Mutating a minibinder against an EfeO-type cupredoxin-like protein

The target is an EfeO-type cupredoxin-like domain-containing protein from Euzebya.

Target sequence: MWVLLAVTVSACAPTGDPAAPSTVAADGPPADTLAVGLTDFAIATSADRVVDGTVTLEVTNAGATAHDLRIAGDRADLRTDVLPPGGTTTITVTTAGEDALTLRCTLPGHRRQGMETSLSVTTEPPP

Starting binder sequence: QETYLGKYKDEDPANPMYAIFNIPKDGKEVRAFAPADMVAKAAEGSDDDDDDYEVTVTPNKDGTAKAKALRFIPN

Predicted structure:
Amino acid sequence: MWVLLAVTVSACAPTGDPAAPSTVAADGPPADTLAVGLTDFAIATSADRVVDGTVTLEVTNAGATAHDLRIAGDRADLRTDVLPPGGTTTITVTTAGEDALTLRCTLPGHRRQGMETSLSVTTEPPP
Amino acid sequence: QETYLGKYKDEDPANPMYAIFNIPKDGKEVRAFAPADMVAKAAEGSDDDDDDYEVTVTPNKDGTAKAKALRFIPN
Repeated sequence: MWVLLAVTVSACAPTGDPAAPSTVAADGPPADTLAVGLTDFAIATSADRVVDGTVTLEVTNAGATAHDLRIAGDRADLRTDVLPPGGTTTITVTTAGEDALTLRCTLPGHRRQGMETSLSVTTEPPP
Repeated sequence: QETYLGKYKDEDPANPMYAIFNIPKDGKEVRAFAPADMVAKAAEGSDDDDDDYEVTVTPNKDGTAKAKALRFIPN
């Protein structure tokens, strides 16, 4: 006769959402490569500050709906293709004396639901 | 193909690269499905999800419609 011990399974469910959009000035060093996560409905970035010059954005749609990313400043105005859930893209932005870049999703209602945030542009070199 | 004044309703969770518009067809509200890249292009002139769109459709067999063109209508 075989006796089987039942093992109790502990479930651990993280309940945090991705960070809300932020316009708060960055404390960290300026980035020349930025990870951008798109969710339903927020934009999360790996830094709040980017270098003046060439910045590479690595964009991932981690949401369940389609999203795109528009990057706009005084001179820059770029858009990614619409990304399916799980889709990724890389886009390069050249800043030319802008103070800030605005990141937003262009699909209807997504900006108002939270898909807009800002990056500071600085001449300080990354560390 | 027919053209209606319609509004954005929601994302299509079953078809993530499609969005849903409501159009007034045959005296009732009918769903029109639009590719997400078509929607993004049409919405370039709009900052508001309440804006009207001119929605050109072909009918589906199930009574819904497929959007063939969208044009943002400024208010």

All structures and outcomes described here are computed predictions, and none comes from an experiment.

The first round tries Met17Tyr in a binder loop, where methionine rests against the target's Val82 and Pro84. When introduced into this binder, the mutation is predicted to impair binding severely. The variant cannot be placed reliably on the target. Possibly a rigid aromatic ring fits this small nonpolar patch less well than a flexible chain. The starting design remains the running best.

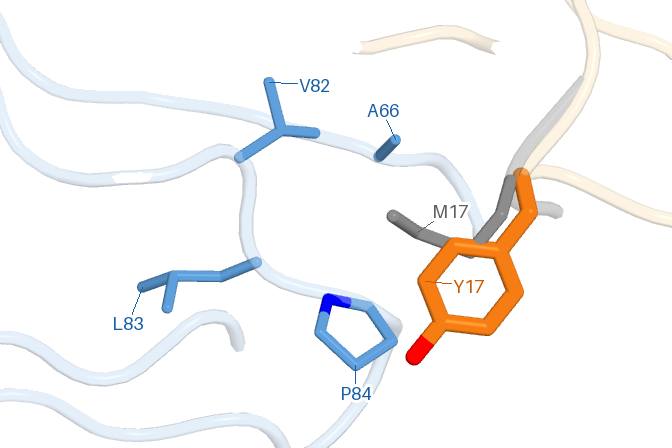
Met17Tyr is laid onto the earlier design's pose, with the old side chain gray, the new one orange, and target Ala66, Val82, Leu83 and Pro84 blue. These views use one predicted model apiece and draw its polar contacts as dashes; the text counts only contacts that most of the models share.

Asp52Val changes a binder loop residue that has no consistent contact with the target. This variant's predicted affinity roughly matches the running best. Valine makes no lasting contact either, although binder Asp49 gains a hydrogen bond to the backbone of target Gly109. The charge at position 52 seems dispensable, and the mutation is not carried forward.

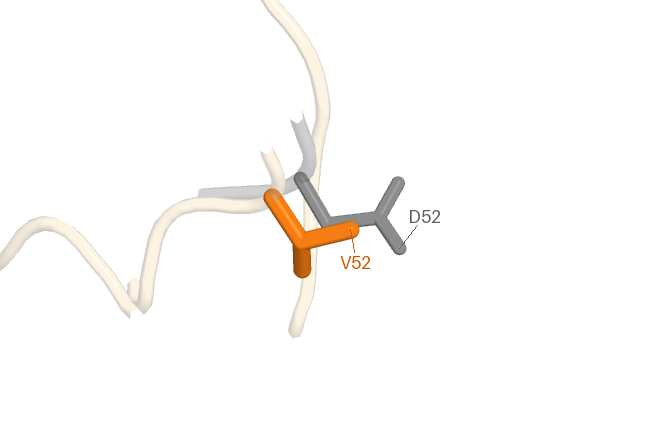
Asp52Val is shown with no target residue close enough to draw.

Ala40Phe lies in the binder's helix, where alanine grazes target Asp68, Val82, Thr106 and Leu107. For this variant, the computed affinity declines. No dependable binding arrangement emerges, perhaps because the helix sits too close to the target to admit a phenyl ring. Alanine stays.

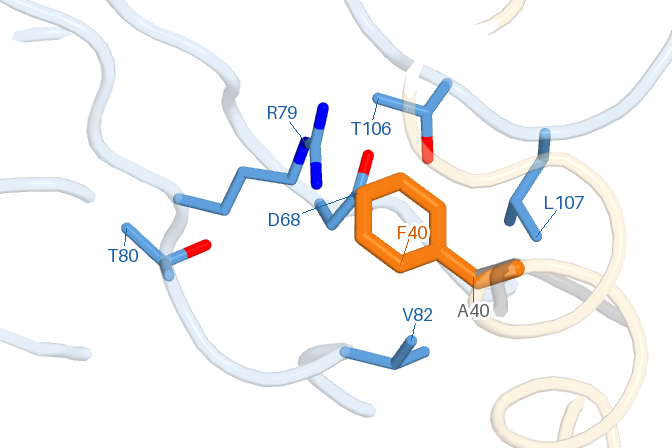
Ala40Phe is laid onto the earlier design's pose beside target Asp68, Arg79, Thr80, Val82, Thr106 and Leu107.

Leu70Met alters the binder's fifth strand, at a position with no steady hold on the target. Introducing it is predicted to improve binding. Methionine also stays off the target, but binder Asp50 gains a salt bridge with target Arg112. The benefit may be indirect, through a shift in how the binder packs. Leu70Met becomes part of the running best.

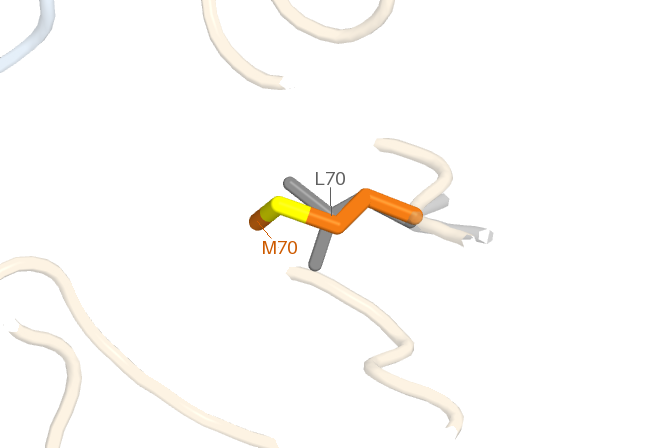
Leu70Met appears without target residues, as none is nearby.

The next round makes Glu11Leu in a binder loop. The glutamate lies against target Phe41, Thr65 and His110, and forms a hydrogen bond with that histidine. The variant's modelled affinity decreases relative to the running best. Leucine touches target Thr65, Ala66 and His110, but the hydrogen bond and the Phe41 contact are gone, as is the salt bridge from binder Asp50. Nonpolar contact apparently cannot replace the polar interaction, and Glu11 is kept.

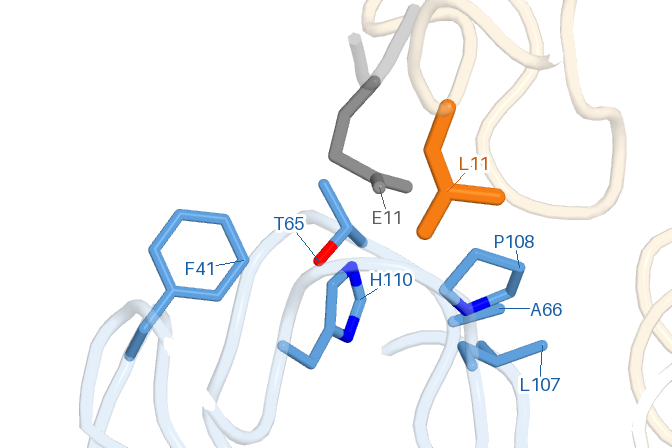
Glu11Leu is shown among target residues including Phe41, Thr65, Ala66 and His110.

Tyr8His falls in the binder's first strand, where tyrosine covers target Pro108 and Gly109. For this variant, the predicted affinity holds steady. Histidine keeps the Pro108 contact, and binder Met17 picks up target Val82. Aromatic rings often stack well on proline, so a smaller ring may be enough. The running best retains tyrosine.

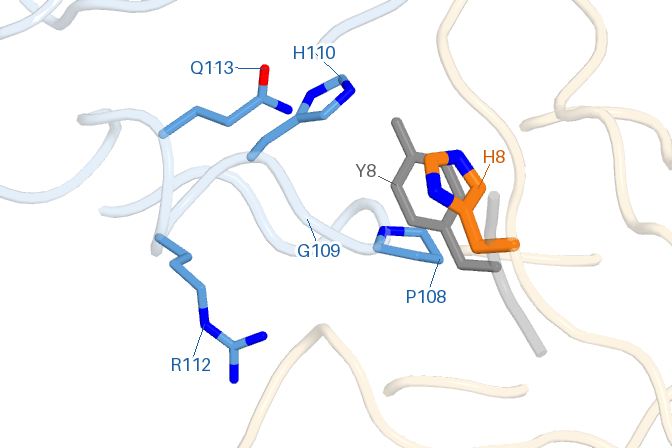
Tyr8His is shown beside target Pro108, Gly109, His110, Arg112 and Gln113.

Asp49Tyr sits in the binder's aspartate-rich loop. Asp49 touches target Gly109 and Arg112, forms salt bridges with Arg111 and Arg112, and hydrogen-bonds to the Arg112 backbone. In this binder, the mutation is expected to impair binding. Tyrosine only brushes target Pro108, while binder Met17 gains contact with target Val82. The likely cost is the loss of a negative charge facing the arginines, and the mutation is dropped.

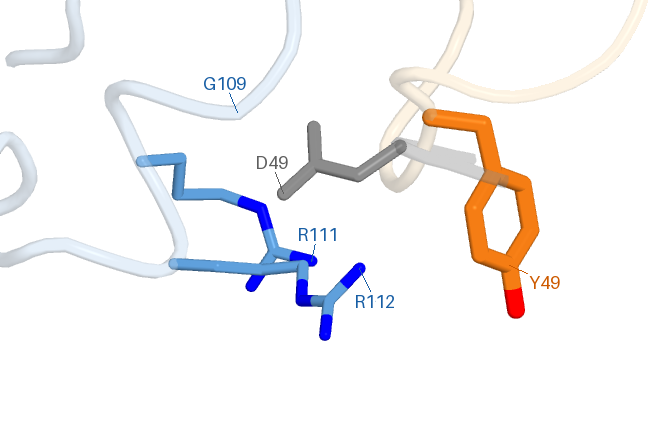
Asp49Tyr is shown near target Gly109, Arg111 and Arg112.

Lys68Glu reverses a charge on the binder's fifth strand, where lysine makes no regular target contact. This variant's computed affinity increases relative to the running best. Glutamate has no regular partner either, so the contacts do not explain the gain. One possibility is that a more negative binder suits the arginines at this site. Lys68Glu is carried forward with Leu70Met.

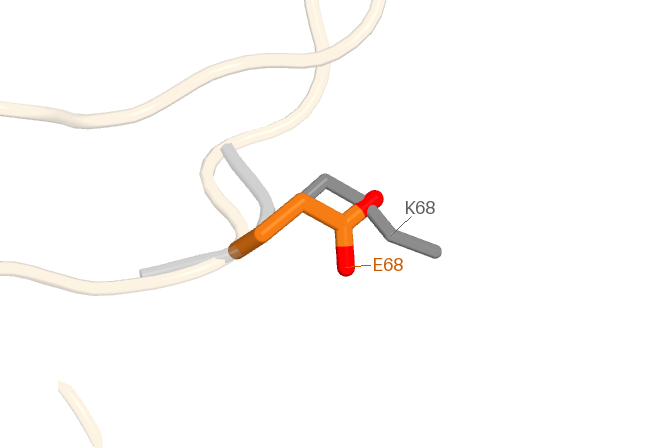
Lys68Glu is shown with no target residue within drawing range.

Ala19Ile enlarges a residue on the binder's second strand that has no stable contact with the target. For this variant, the predicted affinity improves. Isoleucine reaches target Leu107, although binder Met17 gives up a contact with target Ala66. The branched side chain probably buries nonpolar surface that alanine is too short to cover. The running best now includes Ala19Ile as well.

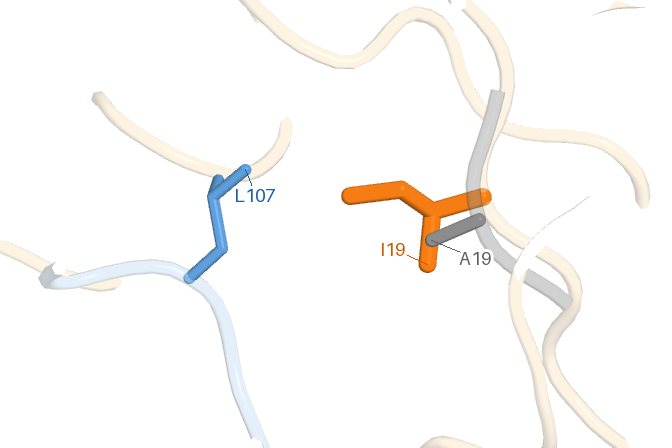
Ala19Ile is shown next to target Leu107.

Met17Asp returns to the binder loop residue that lies on target Val82 and Pro84. When introduced, it is predicted to weaken binding greatly. The model finds no trustworthy placement for the variant. A short, charged side chain would plausibly pay to shed its water against this nonpolar patch and gain little in return. Methionine remains.

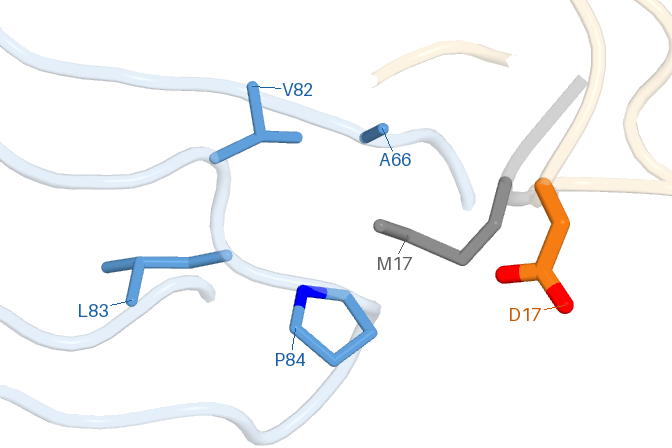
Met17Asp is shown with target Ala66, Val82, Leu83 and Pro84.

Ser46Thr adds a methyl group to a binder loop residue that just skims target Arg104. The variant's modelled affinity is about level with the running best. Threonine skims the same arginine, while target Arg112 gains a hydrogen bond from the backbone of binder Asp49 and a salt bridge from binder Asp51. These additions bring no evident benefit, and serine is retained.

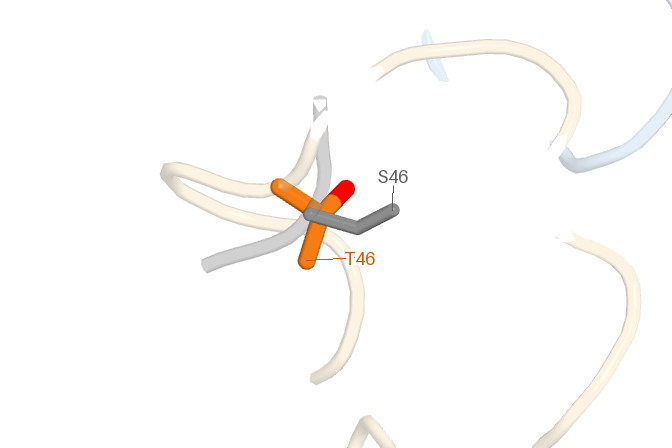
Ser46Thr appears with no target residue near enough to include.

Asp48Leu removes a charge from the binder's acidic loop, at a residue in only marginal contact with target Arg111. For this variant, the computed affinity declines sharply. Leucine finds no steady partner, and the backbone of binder Asp47 loses its hydrogen bond to Arg111. Asp48 may shape the loop or attract the arginines from a distance, which would let it matter with little direct contact. It stays in place.

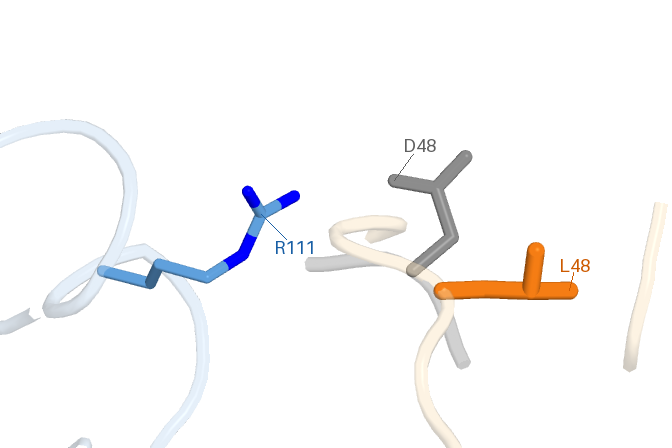
Asp48Leu is shown beside target Arg111.

Asp37Ala trims a residue in the binder's helix that lightly touches target Val82. Introducing it has essentially no predicted effect on binding. Alanine touches Val82 just as lightly, suggesting that this carboxylate contributes little. The running best is unchanged.

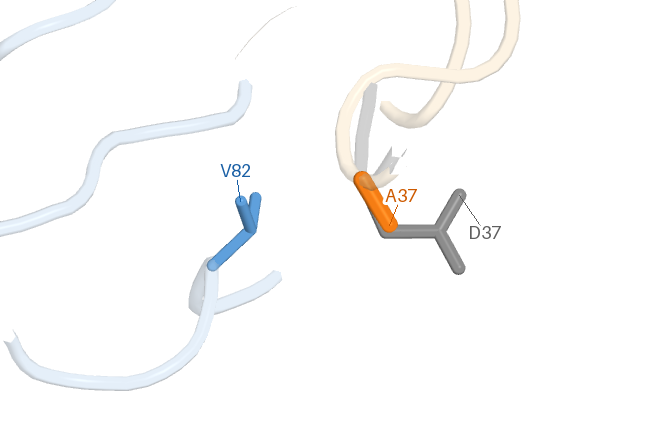
Asp37Ala is shown near target Val82.

Glu44Gln neutralizes a residue in the binder's helix that leans on target Arg79. This variant's expected affinity is close to that of the running best. Glutamine leans on the same arginine. The starting design has a salt bridge here, but the running best shows only packing, which a similarly sized amide can presumably supply. The mutation is not adopted.

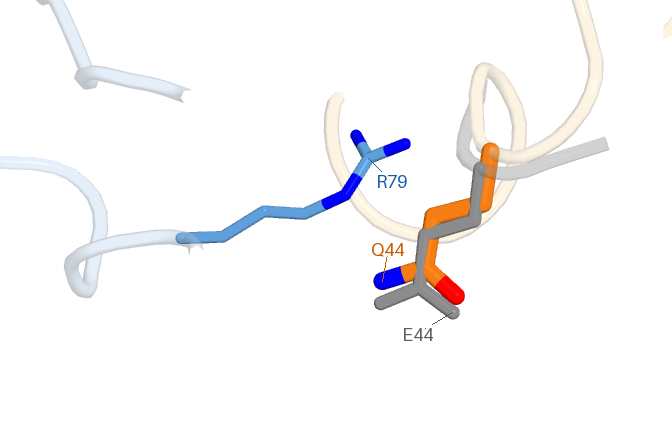
Glu44Gln is shown alongside target Arg79.

Glu11Phe revisits the binder loop glutamate that contacts target Phe41 and Thr65 and hydrogen-bonds to His110. For this variant, the predicted affinity falls steeply. Phenylalanine still meets Phe41 and Thr65 but loses His110. Binder Met17 gains target Ala66, while binder Asp47 loses its backbone hydrogen bond to target Arg111. Both nonpolar replacements of Glu11 sacrifice the hydrogen bond to His110, making that a likely shared cause. Glutamate is kept.

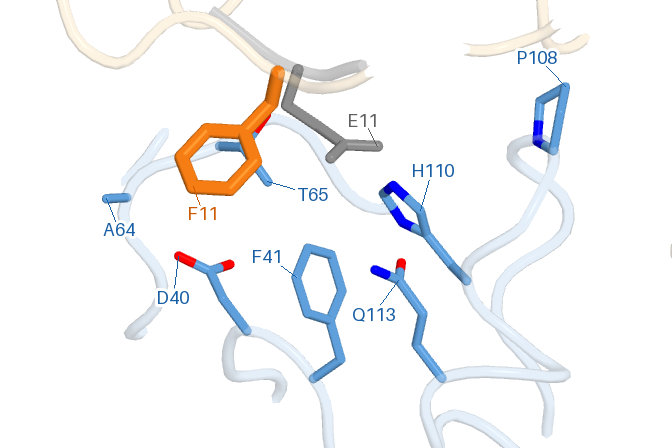
Glu11Phe is shown among target residues including Phe41, Thr65, Pro108 and His110.

Ala40Ile replaces the alanine in the binder's helix that sits just within reach of target Asp68, Arg79, Val82, Thr106 and Leu107. In this binder, the mutation is predicted to impair binding. Isoleucine presses on Asp68, Val82 and Leu107, binder Ala36 meets target Val82, and binder Asp47 forms a salt bridge with target Arg70. Added contacts need not mean a better fit: as with phenylalanine, the bulk may disturb how the helix sits. Ala40 remains.

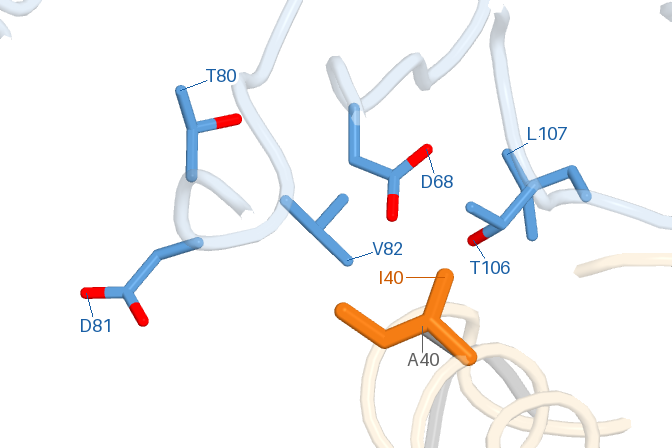
Ala40Ile is shown with target Asp68, Thr80, Asp81, Val82, Thr106 and Leu107.

Met17Ser puts a small polar residue in the binder loop where methionine meets target Val82 and Pro84. The variant's computed affinity drops far below the running best. Serine makes no lasting contact, binder Glu11 loses target Phe41, and the backbone hydrogen bond between binder Pro16 and target Ala66 disappears. Methionine seems to anchor the surrounding loop, and it is retained.

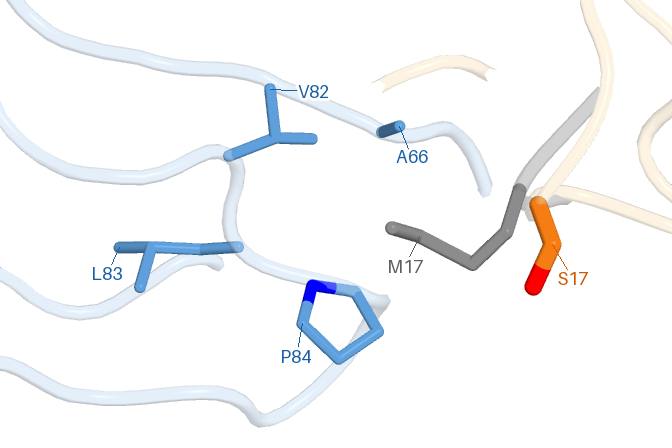
Met17Ser is shown near target Ala66, Val82, Leu83 and Pro84.

Tyr8Arg exchanges the ring on the binder's first strand, which lies over target Pro108 and Gly109, for a positive side chain. For this variant, the modelled affinity declines greatly. Arginine touches Pro108 and hydrogen-bonds to its backbone, and binder Met17 and Asp49 gain contacts with target Ala66 and Arg111, respectively. However, binder Ile19 loses target Leu107. Since histidine is tolerated, the cause may be the missing ring or a positive charge near target Arg112. Tyrosine stays.

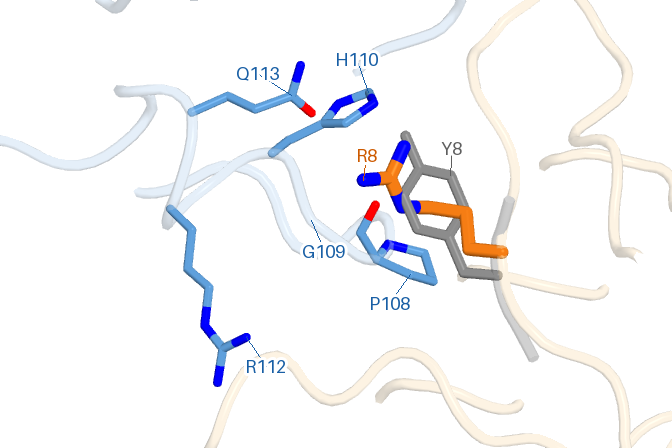
Tyr8Arg is shown beside target Pro108, Gly109, His110, Arg112 and Gln113.

The best design overall combines Ala19Ile, Lys68Glu and Leu70Met. It is predicted to bind far better than the starting design, and its interface is modelled with confidence.

Final binder sequence: QETYLGKYKDEDPANPMYIIFNIPKDGKEVRAFAPADMVAKAAEGSDDDDDDYEVTVTPNKDGTAKAEAMRFIPN

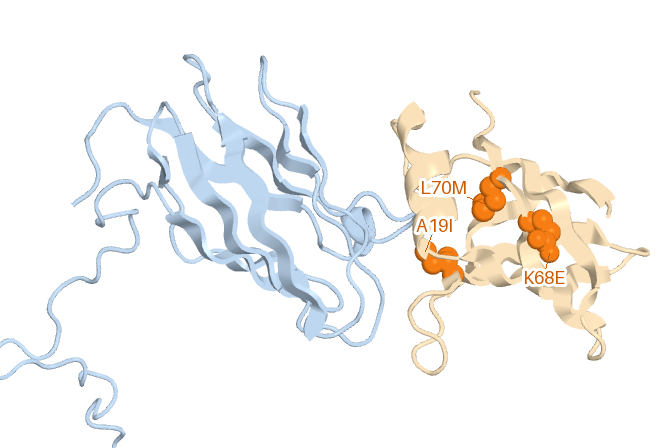
The whole final complex is shown with the target pale blue, the binder pale orange, and the side chains that differ from the start as orange spheres.

The predictions favor a binder that covers the target's nonpolar loop residues with well-fitted side chains. Binder position 17 favors methionine against target Val82 and Pro84, beside the backbone hydrogen bond from binder Pro16 to target Ala66. Isoleucine at position 19 joins binder Val39 on target Leu107. Position 8 favors a ring, tyrosine or histidine, on target Pro108, which binder Val39 and Tyr53 also contact. Position 40 does best when small.

Around these contacts, the predictions favor acidic residues: binder Glu11 to hydrogen-bond with target His110, and the binder loop from Asp47 to Asp50 facing target Arg111 and Arg112. Binder Glu68 and Met70 appear to help without steady target contact, while positions 37, 44, 46 and 52 tolerate the replacements tried. The changes to avoid, by these predictions, are tyrosine, aspartate or serine at 17, nonpolar residues at 11, bulk at 40, arginine at 8, and large uncharged side chains in place of the aspartates at 48 and 49.